Student: The target is an SgcJ/EcaC family oxidoreductase from Mycobacteriales, possibly just one domain of it: MSTGRSTAREIDVEVIRELIAGVYAAWADNDAERFVVSYADDATATLPGAHLDGKQAVKQAMAELFAGPLRGSRGQYEIDRIRFVGDETAIVNTRSITLPAGQNAPDESRWNRDTWVLHADSEWWLVDAYHSCPTAL

The starting minibinder is: FSFSGFRNERAKEAFRALLDGDDEAFERLLRELSEEEQEELVAAYKEMMKSSESLSEKEKLELLRRLRQAFFRLRKARRAQ

The two are predicted to dock like this:
Amino acid sequence: MSTGRSTAREIDVEVIRELIAGVYAAWADNDAERFVVSYADDATATLPGAHLDGKQAVKQAMAELFAGPLRGSRGQYEIDRIRFVGDETAIVNTRSITLPAGQNAPDESRWNRDTWVLHADSEWWLVDAYHSCPTAL
Amino acid sequence: FSFSGFRNERAKEAFRALLDGDDEAFERLLRELSEEEQEELVAAYKEMMKSSESLSEKEKLELLRRLRQAFFRLRKARRAQ
Repeated sequence: MSTGRSTAREIDVEVIRELIAGVYAAWADNDAERFVVSYADDATATLPGAHLDGKQAVKQAMAELFAGPLRGSRGQYEIDRIRFVGDETAIVNTRSITLPAGQNAPDESRWNRDTWVLHADSEWWLVDAYHSCPTAL
Repeated sequence: FSFSGFRNERAKEAFRALLDGDDEAFERLLRELSEEEQEELVAAYKEMMKSSESLSEKEKLELLRRLRQAFFRLRKARRAQ
């Protein structure tokens, strides 16, 4: 699992990196439609206090957040690990943090740990599930 | 960005087909590449993405989509054998 990487697997890593970068670029623009462009129709997102069932639910929730509490905010993230399960499923671990509007540095005590479940279809990679949990109690 | 780094002519020809948007030629050539030639092709792609200032983000994404589609189809075809 830690060796024998094929050239095709290297391309899958690049696609996954671009997918996650695109989500955060959409956040920076507060663009809910673009935020979900690579979400599967039946994707779920689970956050403290919320379970969003479906791409449309995620889009609506993000639109409301960008019109209110997350207006002008952006996210920062680091990809800690990309792990493939067979050829068409990936589990990605990230750390992420919200920067509210007008702030230039994150509060380092407020990082979340996130898990993404992704699958490949004929066109691209898609988010099936996203789960985010604070690292501090 | 630069063709001068190619060691293998088939990898160079495949990369040119990728850049030209000739999906049929690219996929045909990709099927014939050795693992070493595929590695050279992908290294050239990565160098272009890293160093190119003339490609828009949309153009970069389109190249990645073409490259990914070809490898996805190759993997599927090999499994069917």

Tutor: Every structure and outcome here is computed, and none is measured.

Student: Quick sanity check on the binder swap S4A: gain, loss, or wash?

Tutor: A predicted wash. Position 4 lies in a loop, where neither serine nor alanine makes steady contact with the target. Binder L61 slips off target E18, with no evident cost. The starting design remains the parent.

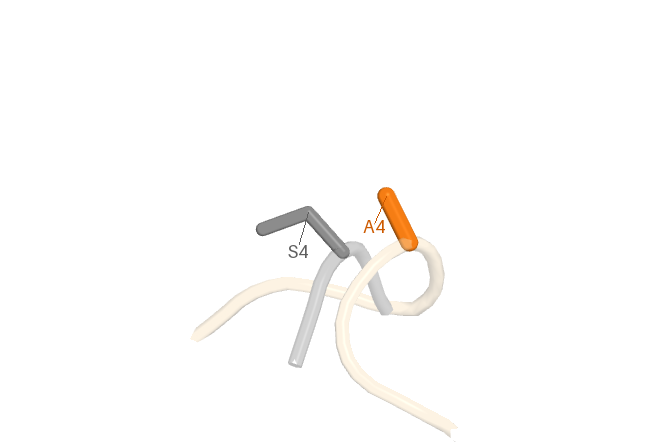
S4A has no target residue near enough to draw; close-ups show old side chains in gray, new ones in orange and target residues in blue. Here and below, any dashes link polar atoms that lie close in one sampled model; the description keeps to bonds found in a majority of the models.

Student: L64V: good idea or bad idea for binding?

Tutor: Bad idea; predicted binding drops sharply. From binder helix 4, L64 packs against target E14, V15 and E18 on a helix and W124 on a loop. Valine keeps the helix contacts but misses W124. New contacts appear from binder helix 3, while others along helix 4 disappear. Leucine's extra reach probably lets it bridge the two target elements.

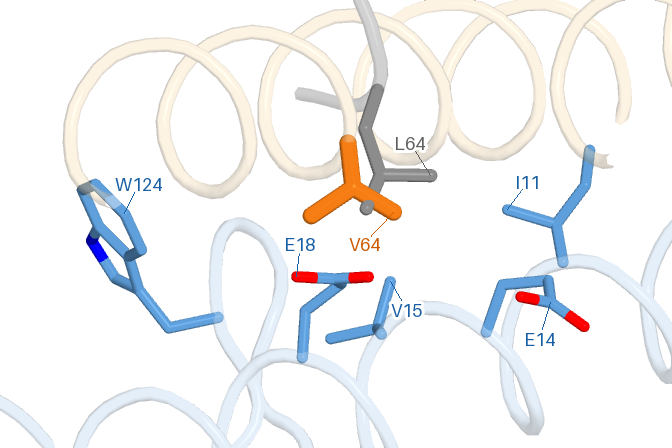
L64V with target I11, E14, V15, E18 and W124.

Student: Is binding preserved in the R68T variant?

Tutor: No, it's predicted to be reduced. Binder R68, also on helix 4, lies against target I11, V15 and W124 and hydrogen-bonds to the backbone of D121, S122 and W124. Threonine retains only the packing on V15 and W124, and seems too short to tie into the loop's backbone.

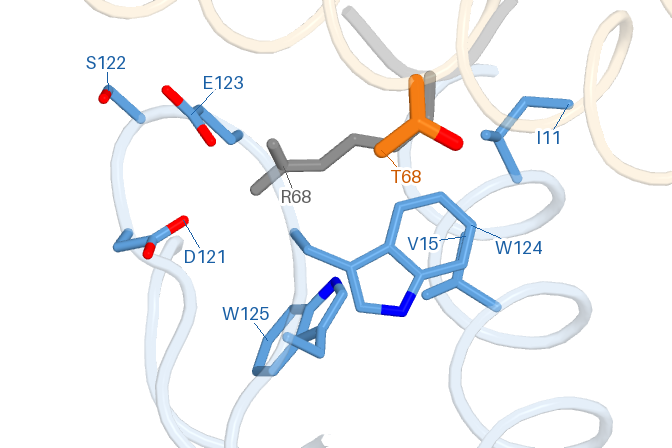
R68T with target I11, V15 and D121 through W125.

Student: Is L64E an upgrade?

Tutor: No, a large predicted downgrade, with no reliable bound arrangement to inspect. The swap replaces a nonpolar contact on target V15 and W124 with a negative charge beside target E14 and E18. Repulsion and the cost of burying that charge are likely causes.

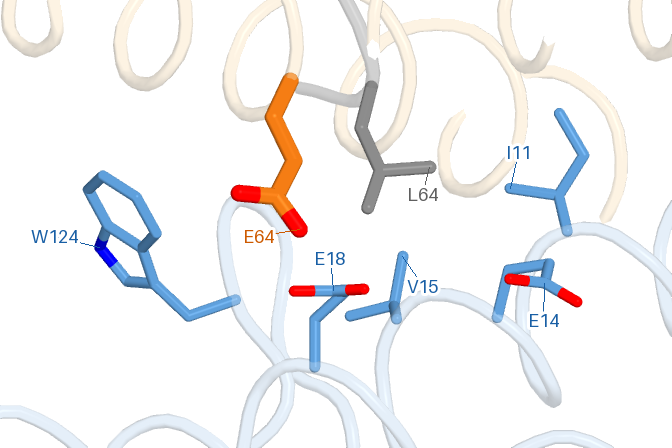
L64E with target I11, E14, V15, E18 and W124.

Student: Do V42Y, K46Y and L61W together hurt binding?

Tutor: Yes, badly, in the prediction, and the binder finds no convincing placement. In the parent's helix 3, V42 rests on target T7 and I11, and K46 forms a salt bridge with target E10. L61, on helix 4, touches target E18 and W124. Three big rings may crowd the interface, but this variant can't single out one swap.

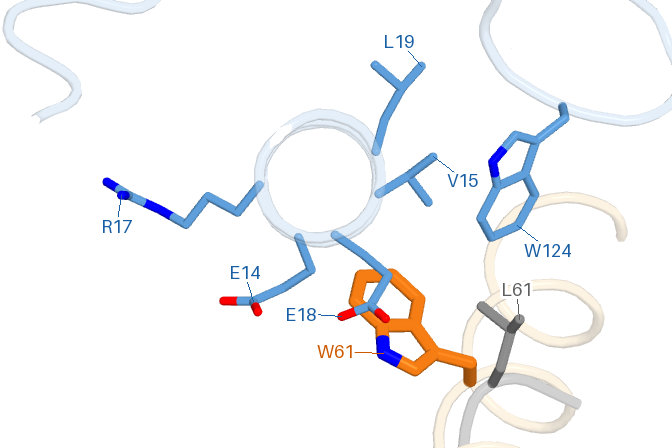
L61W, with the variant laid onto the parent's pose, beside target E14, V15, R17, E18, L19 and W124.

Student: I was wondering whether combining L64A, F71L and K76I makes this a weaker binder.

Tutor: Yes, it's predicted to be much weaker, and where it would sit is uncertain. On helix 4, the swaps shrink L64, remove the F71 ring that covers target T7, A8 and I11, and take away the charge that pairs K76 with target E88. Given the valine result, L64A is a suspect, though all three could contribute.

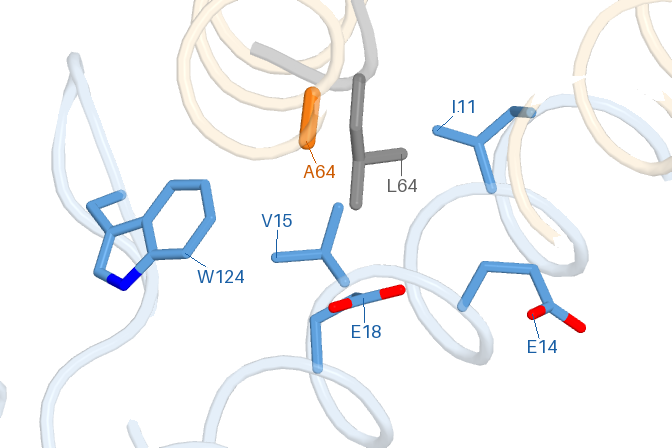
L64A with target I11, E14, V15, E18 and W124.

Student: Quick check on E35T: gain, loss, or wash?

Tutor: A wash, as modelled. Binder E35, on helix 3, only grazes target T7, and threonine has no lasting contact, so there seems little to lose. The parent stays the same.

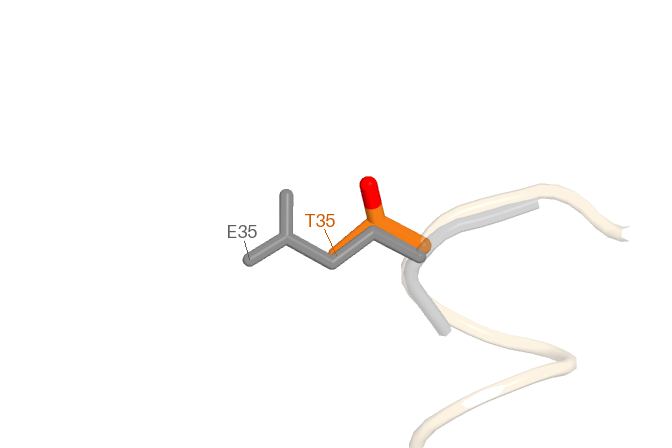
E35T, with no target residue close enough to draw.

Student: L61W by itself: good idea or bad idea?

Tutor: Bad idea; computed binding drops. Leucine touches both target E18 and W124, whereas tryptophan touches only E18. Binder Q69 also loses its hydrogen bond to the backbone of target S122. The larger ring apparently fits less well beside W124, so extra bulk buys no extra packing.

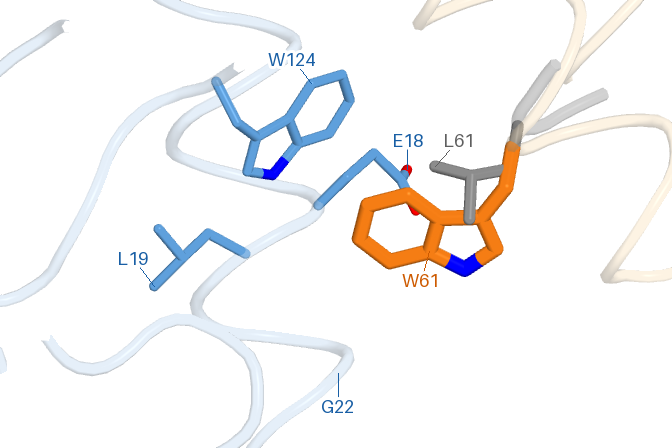
L61W with target E18, L19, G22 and W124.

Student: Is binding preserved with K46F?

Tutor: Preserved and improved, the prediction says. Binder position 46 trades its salt bridge with target E10 for packing on both E10 and E14. Glutamate has a nonpolar stretch before its charged tip, and covering those stretches with a ring may be worth more than an exposed ion pair. The Q69 bond to target S122 goes here too, so it looks dispensable. This variant becomes the parent.

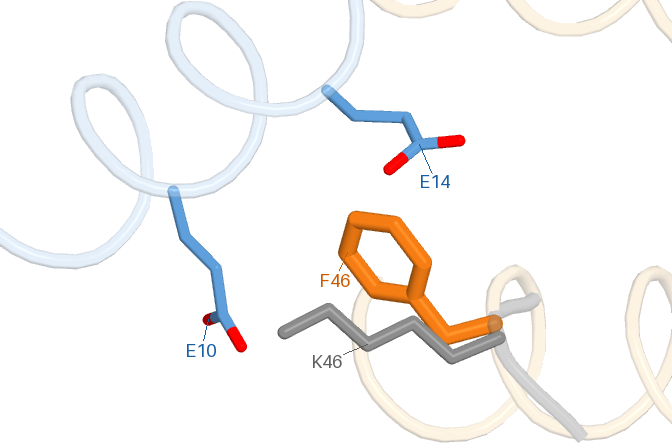
K46F with target E10 and E14.

Student: Is the combination of Q69R, F72K and K76H an upgrade?

Tutor: No, a large computed downgrade. All three sit on binder helix 4. R69 turns a hydrogen bond with target E123 into a salt bridge. K72 pairs with target E88 and still touches S122, but loses the phenylalanine's packing on D121. H76 gives up the bridge that K76 had to E88. Elsewhere, binder E57 comes near the like-charged target E18. The blame can't be divided, but new salt bridges clearly don't guarantee a predicted gain.

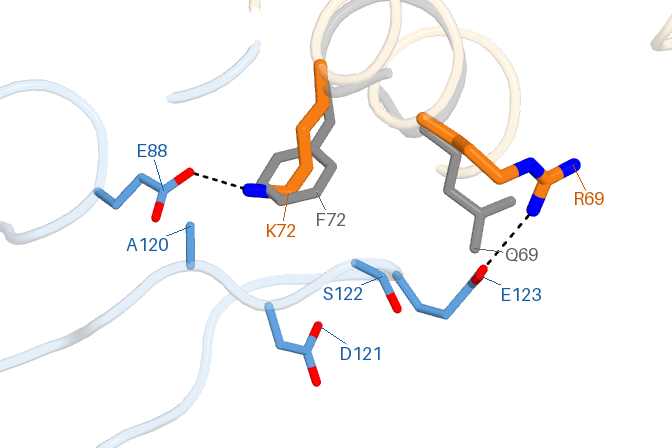
F72K and Q69R with target E88 and A120 through E123.

Student: Do V42N, F46Y and F71Y hurt binding?

Tutor: Yes, predicted binding falls steeply. Binder N42 keeps target T7 but loses I11. Y46 leaves target E10 and E14 for I11, and Y71 keeps only A8 of the target's T7, A8 and I11. Each swap adds a polar group where nonpolar side chains were packing, which may suit this helix face poorly, though none is tested alone.

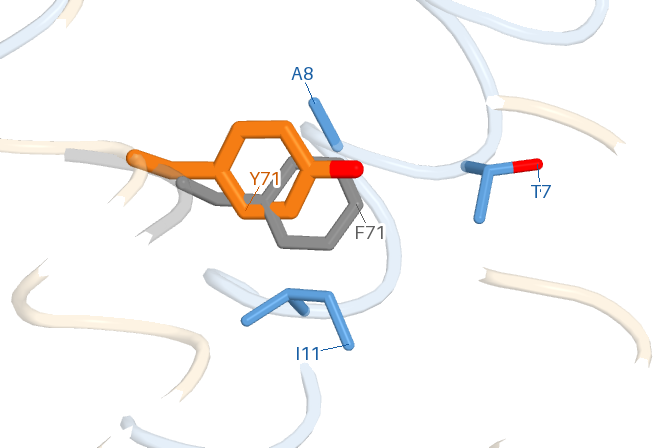
F71Y with target T7, A8 and I11.

Student: Might you tell me if F72R makes this a weaker binder?

Tutor: Yes, weaker by prediction. The binder's phenylalanine packs on target D121 and S122. Arginine loses S122 but bridges to target E88 and hydrogen-bonds to the D121 backbone. Meanwhile, binder R75 gains a bridge to E88 and loses its bridge to target D12 and its bond to the D87 backbone, and binder R79 loses E88. In this setting, the new arginine seems mostly to reshuffle its neighbours' partners.

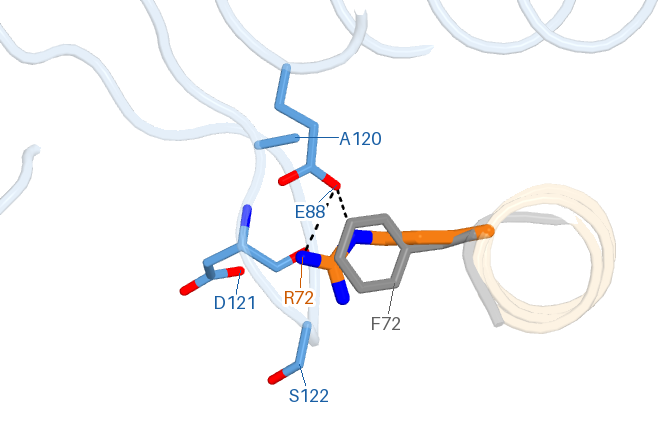
F72R with target E88, A120, D121 and S122.

Student: Sanity check on K50R, R68Y and F72R together: gain, loss, or wash?

Tutor: A predicted gain. Binder position 50, on helix 3, has no stable target contact before or after. Y68 keeps the arginine's packing on target I11, V15 and W124 and its bond to the D121 backbone. It loses the S122 bond but extends its packing to E123 and W125. R72 now leaves the target's D121 loop to form salt bridges with D12 and D87 and a hydrogen bond to the D87 backbone. Binder Q69 settles against target E123, while binder K76 lets go of E88.

Since F72R alone is unfavorable, its company matters. Perhaps tyrosine fills the space between the target's helix and loop while allowing R72 better partners, but no single swap can take the credit. All three carry forward into the new parent.

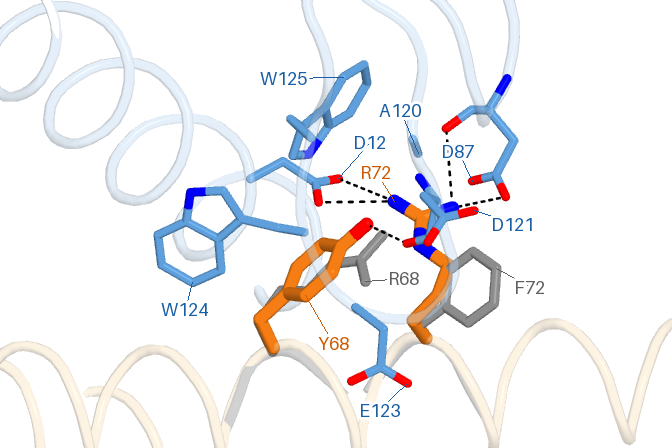
R68Y and F72R with target D12, D87, A120, D121, E123, W124 and W125.

Student: R79W: good idea or bad idea?

Tutor: Neither, really. Predicted binding holds steady. Binder R79, late in helix 4, forms salt bridges with target D87 and E88, and tryptophan makes no steady contact. Those peripheral bridges probably add little, perhaps because water competes for the charges. The parent keeps R79.

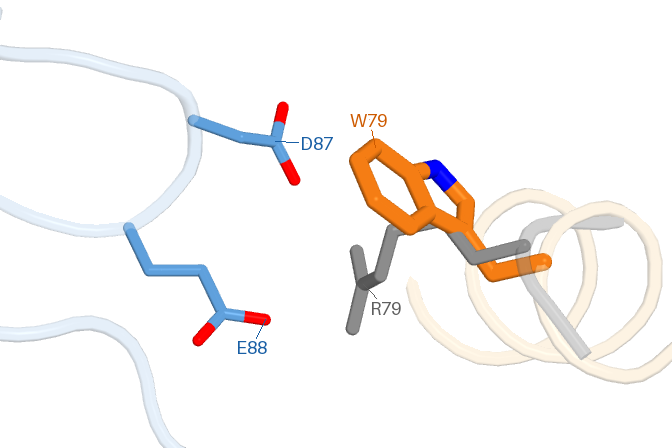
R79W with target D87 and E88.

Student: Is binding preserved in the Y68M variant?

Tutor: No, the modelled binding is greatly reduced. Methionine still packs on target I11, V15 and W124, but loses E123, W125 and the hydrogen bond to the D121 backbone. Binder R72 also switches from target D87 to E88. Like threonine earlier, methionine leaves the loop's backbone unbonded, which suggests that nonpolar packing alone is insufficient here.

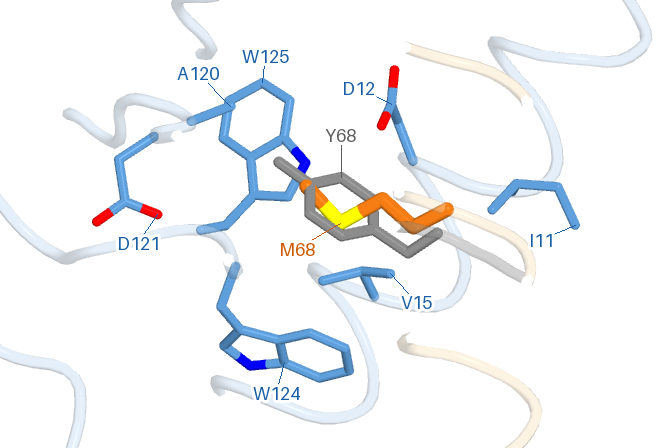
Y68M with target I11, D12, V15, A120, D121, W124 and W125.

Student: Is Q38P with L64A and K76Y an upgrade?

Tutor: No, a severe predicted downgrade, leaving no trustworthy model of the complex. In the parent, binder Q38 only brushes target G4 and T7, and K76 has no steady partner. Losing the packing of L64 on target E14, V15, E18 and W124 is a plausible cause, although proline could also disrupt binder helix 3.

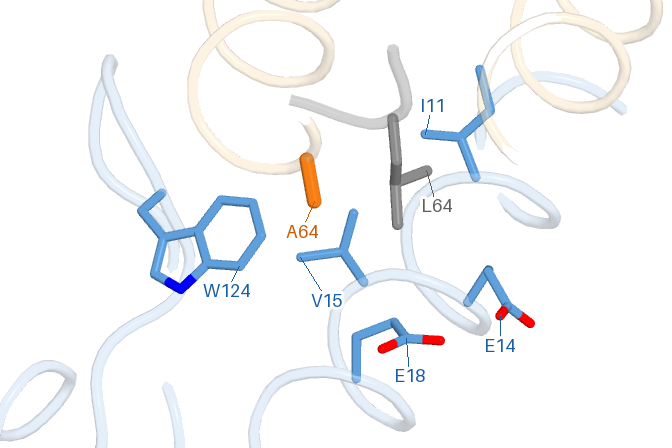
L64A with target I11, E14, V15, E18 and W124.

Student: Do E9A, Y68H and R72Y hurt binding?

Tutor: No, predicted binding is essentially unchanged. Binder position 9, on helix 1, stays out of steady contact. H68 loses target I11 and W125 but packs on V15, E123 and W124 and hydrogen-bonds to the backbone of D121 and W124. Y72 exchanges the bridges to target D12 and D87 for packing on E88, A120, D121 and S122, and binder F46 picks up target I11. Gains may offset losses, and histidine fits the idea that position 68 needs to reach the loop's backbone. The parent stays.

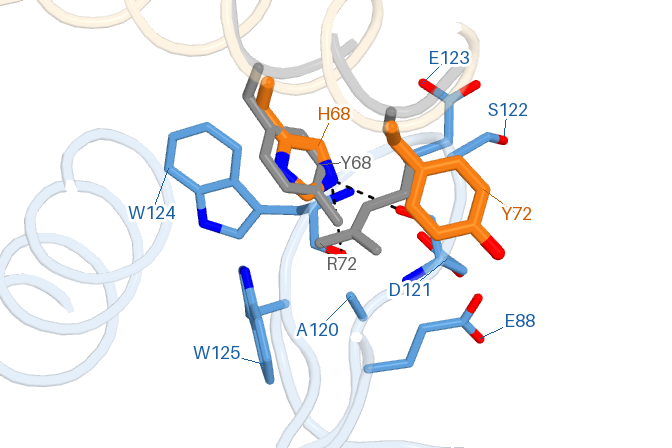
Y68H and R72Y with target E88 and A120 through W125.

Student: Which design is best overall?

Tutor: The one carrying K46F, K50R, R68Y and F72R. It has a confidently modelled interface and is predicted to bind far better than the starting design: FSFSGFRNERAKEAFRALLDGDDEAFERLLRELSEEEQEELVAAYFEMMRSSESLSEKEKLELLRRLYQAFRRLRKARRAQ

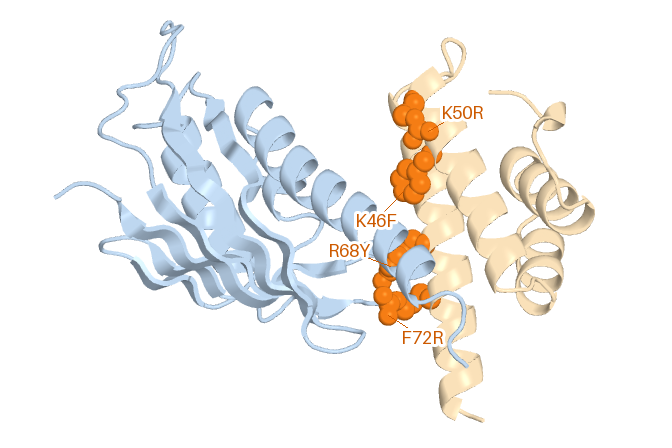
The final complex, with the target pale blue, the binder pale orange and side chains that differ from the start as orange spheres.

Student: So what does this target want from a binder?

Tutor: The predictions favor close packing along the target helix from T7 to E18, joined to a hold on the loop from D121 to W124. Binder helix 4 does most of this. They favor leucine at 64 and 61, both reaching target W124, and at 68 a ring that both packs and hydrogen-bonds to the loop's backbone: tyrosine, or histidine in suitable company. Phenylalanine at 46 is preferred to lysine, despite the acidic partners. Nonpolar V42 and F71 look worth keeping over target I11, though they are only changed in combinations.

Position 72 depends on its neighbours. Arginine reaching target D12 and D87 works alongside Y68, and tyrosine against the loop works alongside H68. Binder positions 4, 35 and 79 tolerate the swaps tried.

The predictions argue against a smaller or acidic side chain at 64, tryptophan at 61, and side chains at 68 that leave the loop's backbone unbonded. They also argue against adding positive charge simply because the target is acidic, since the new salt bridges can come at the cost of packing or existing pairs.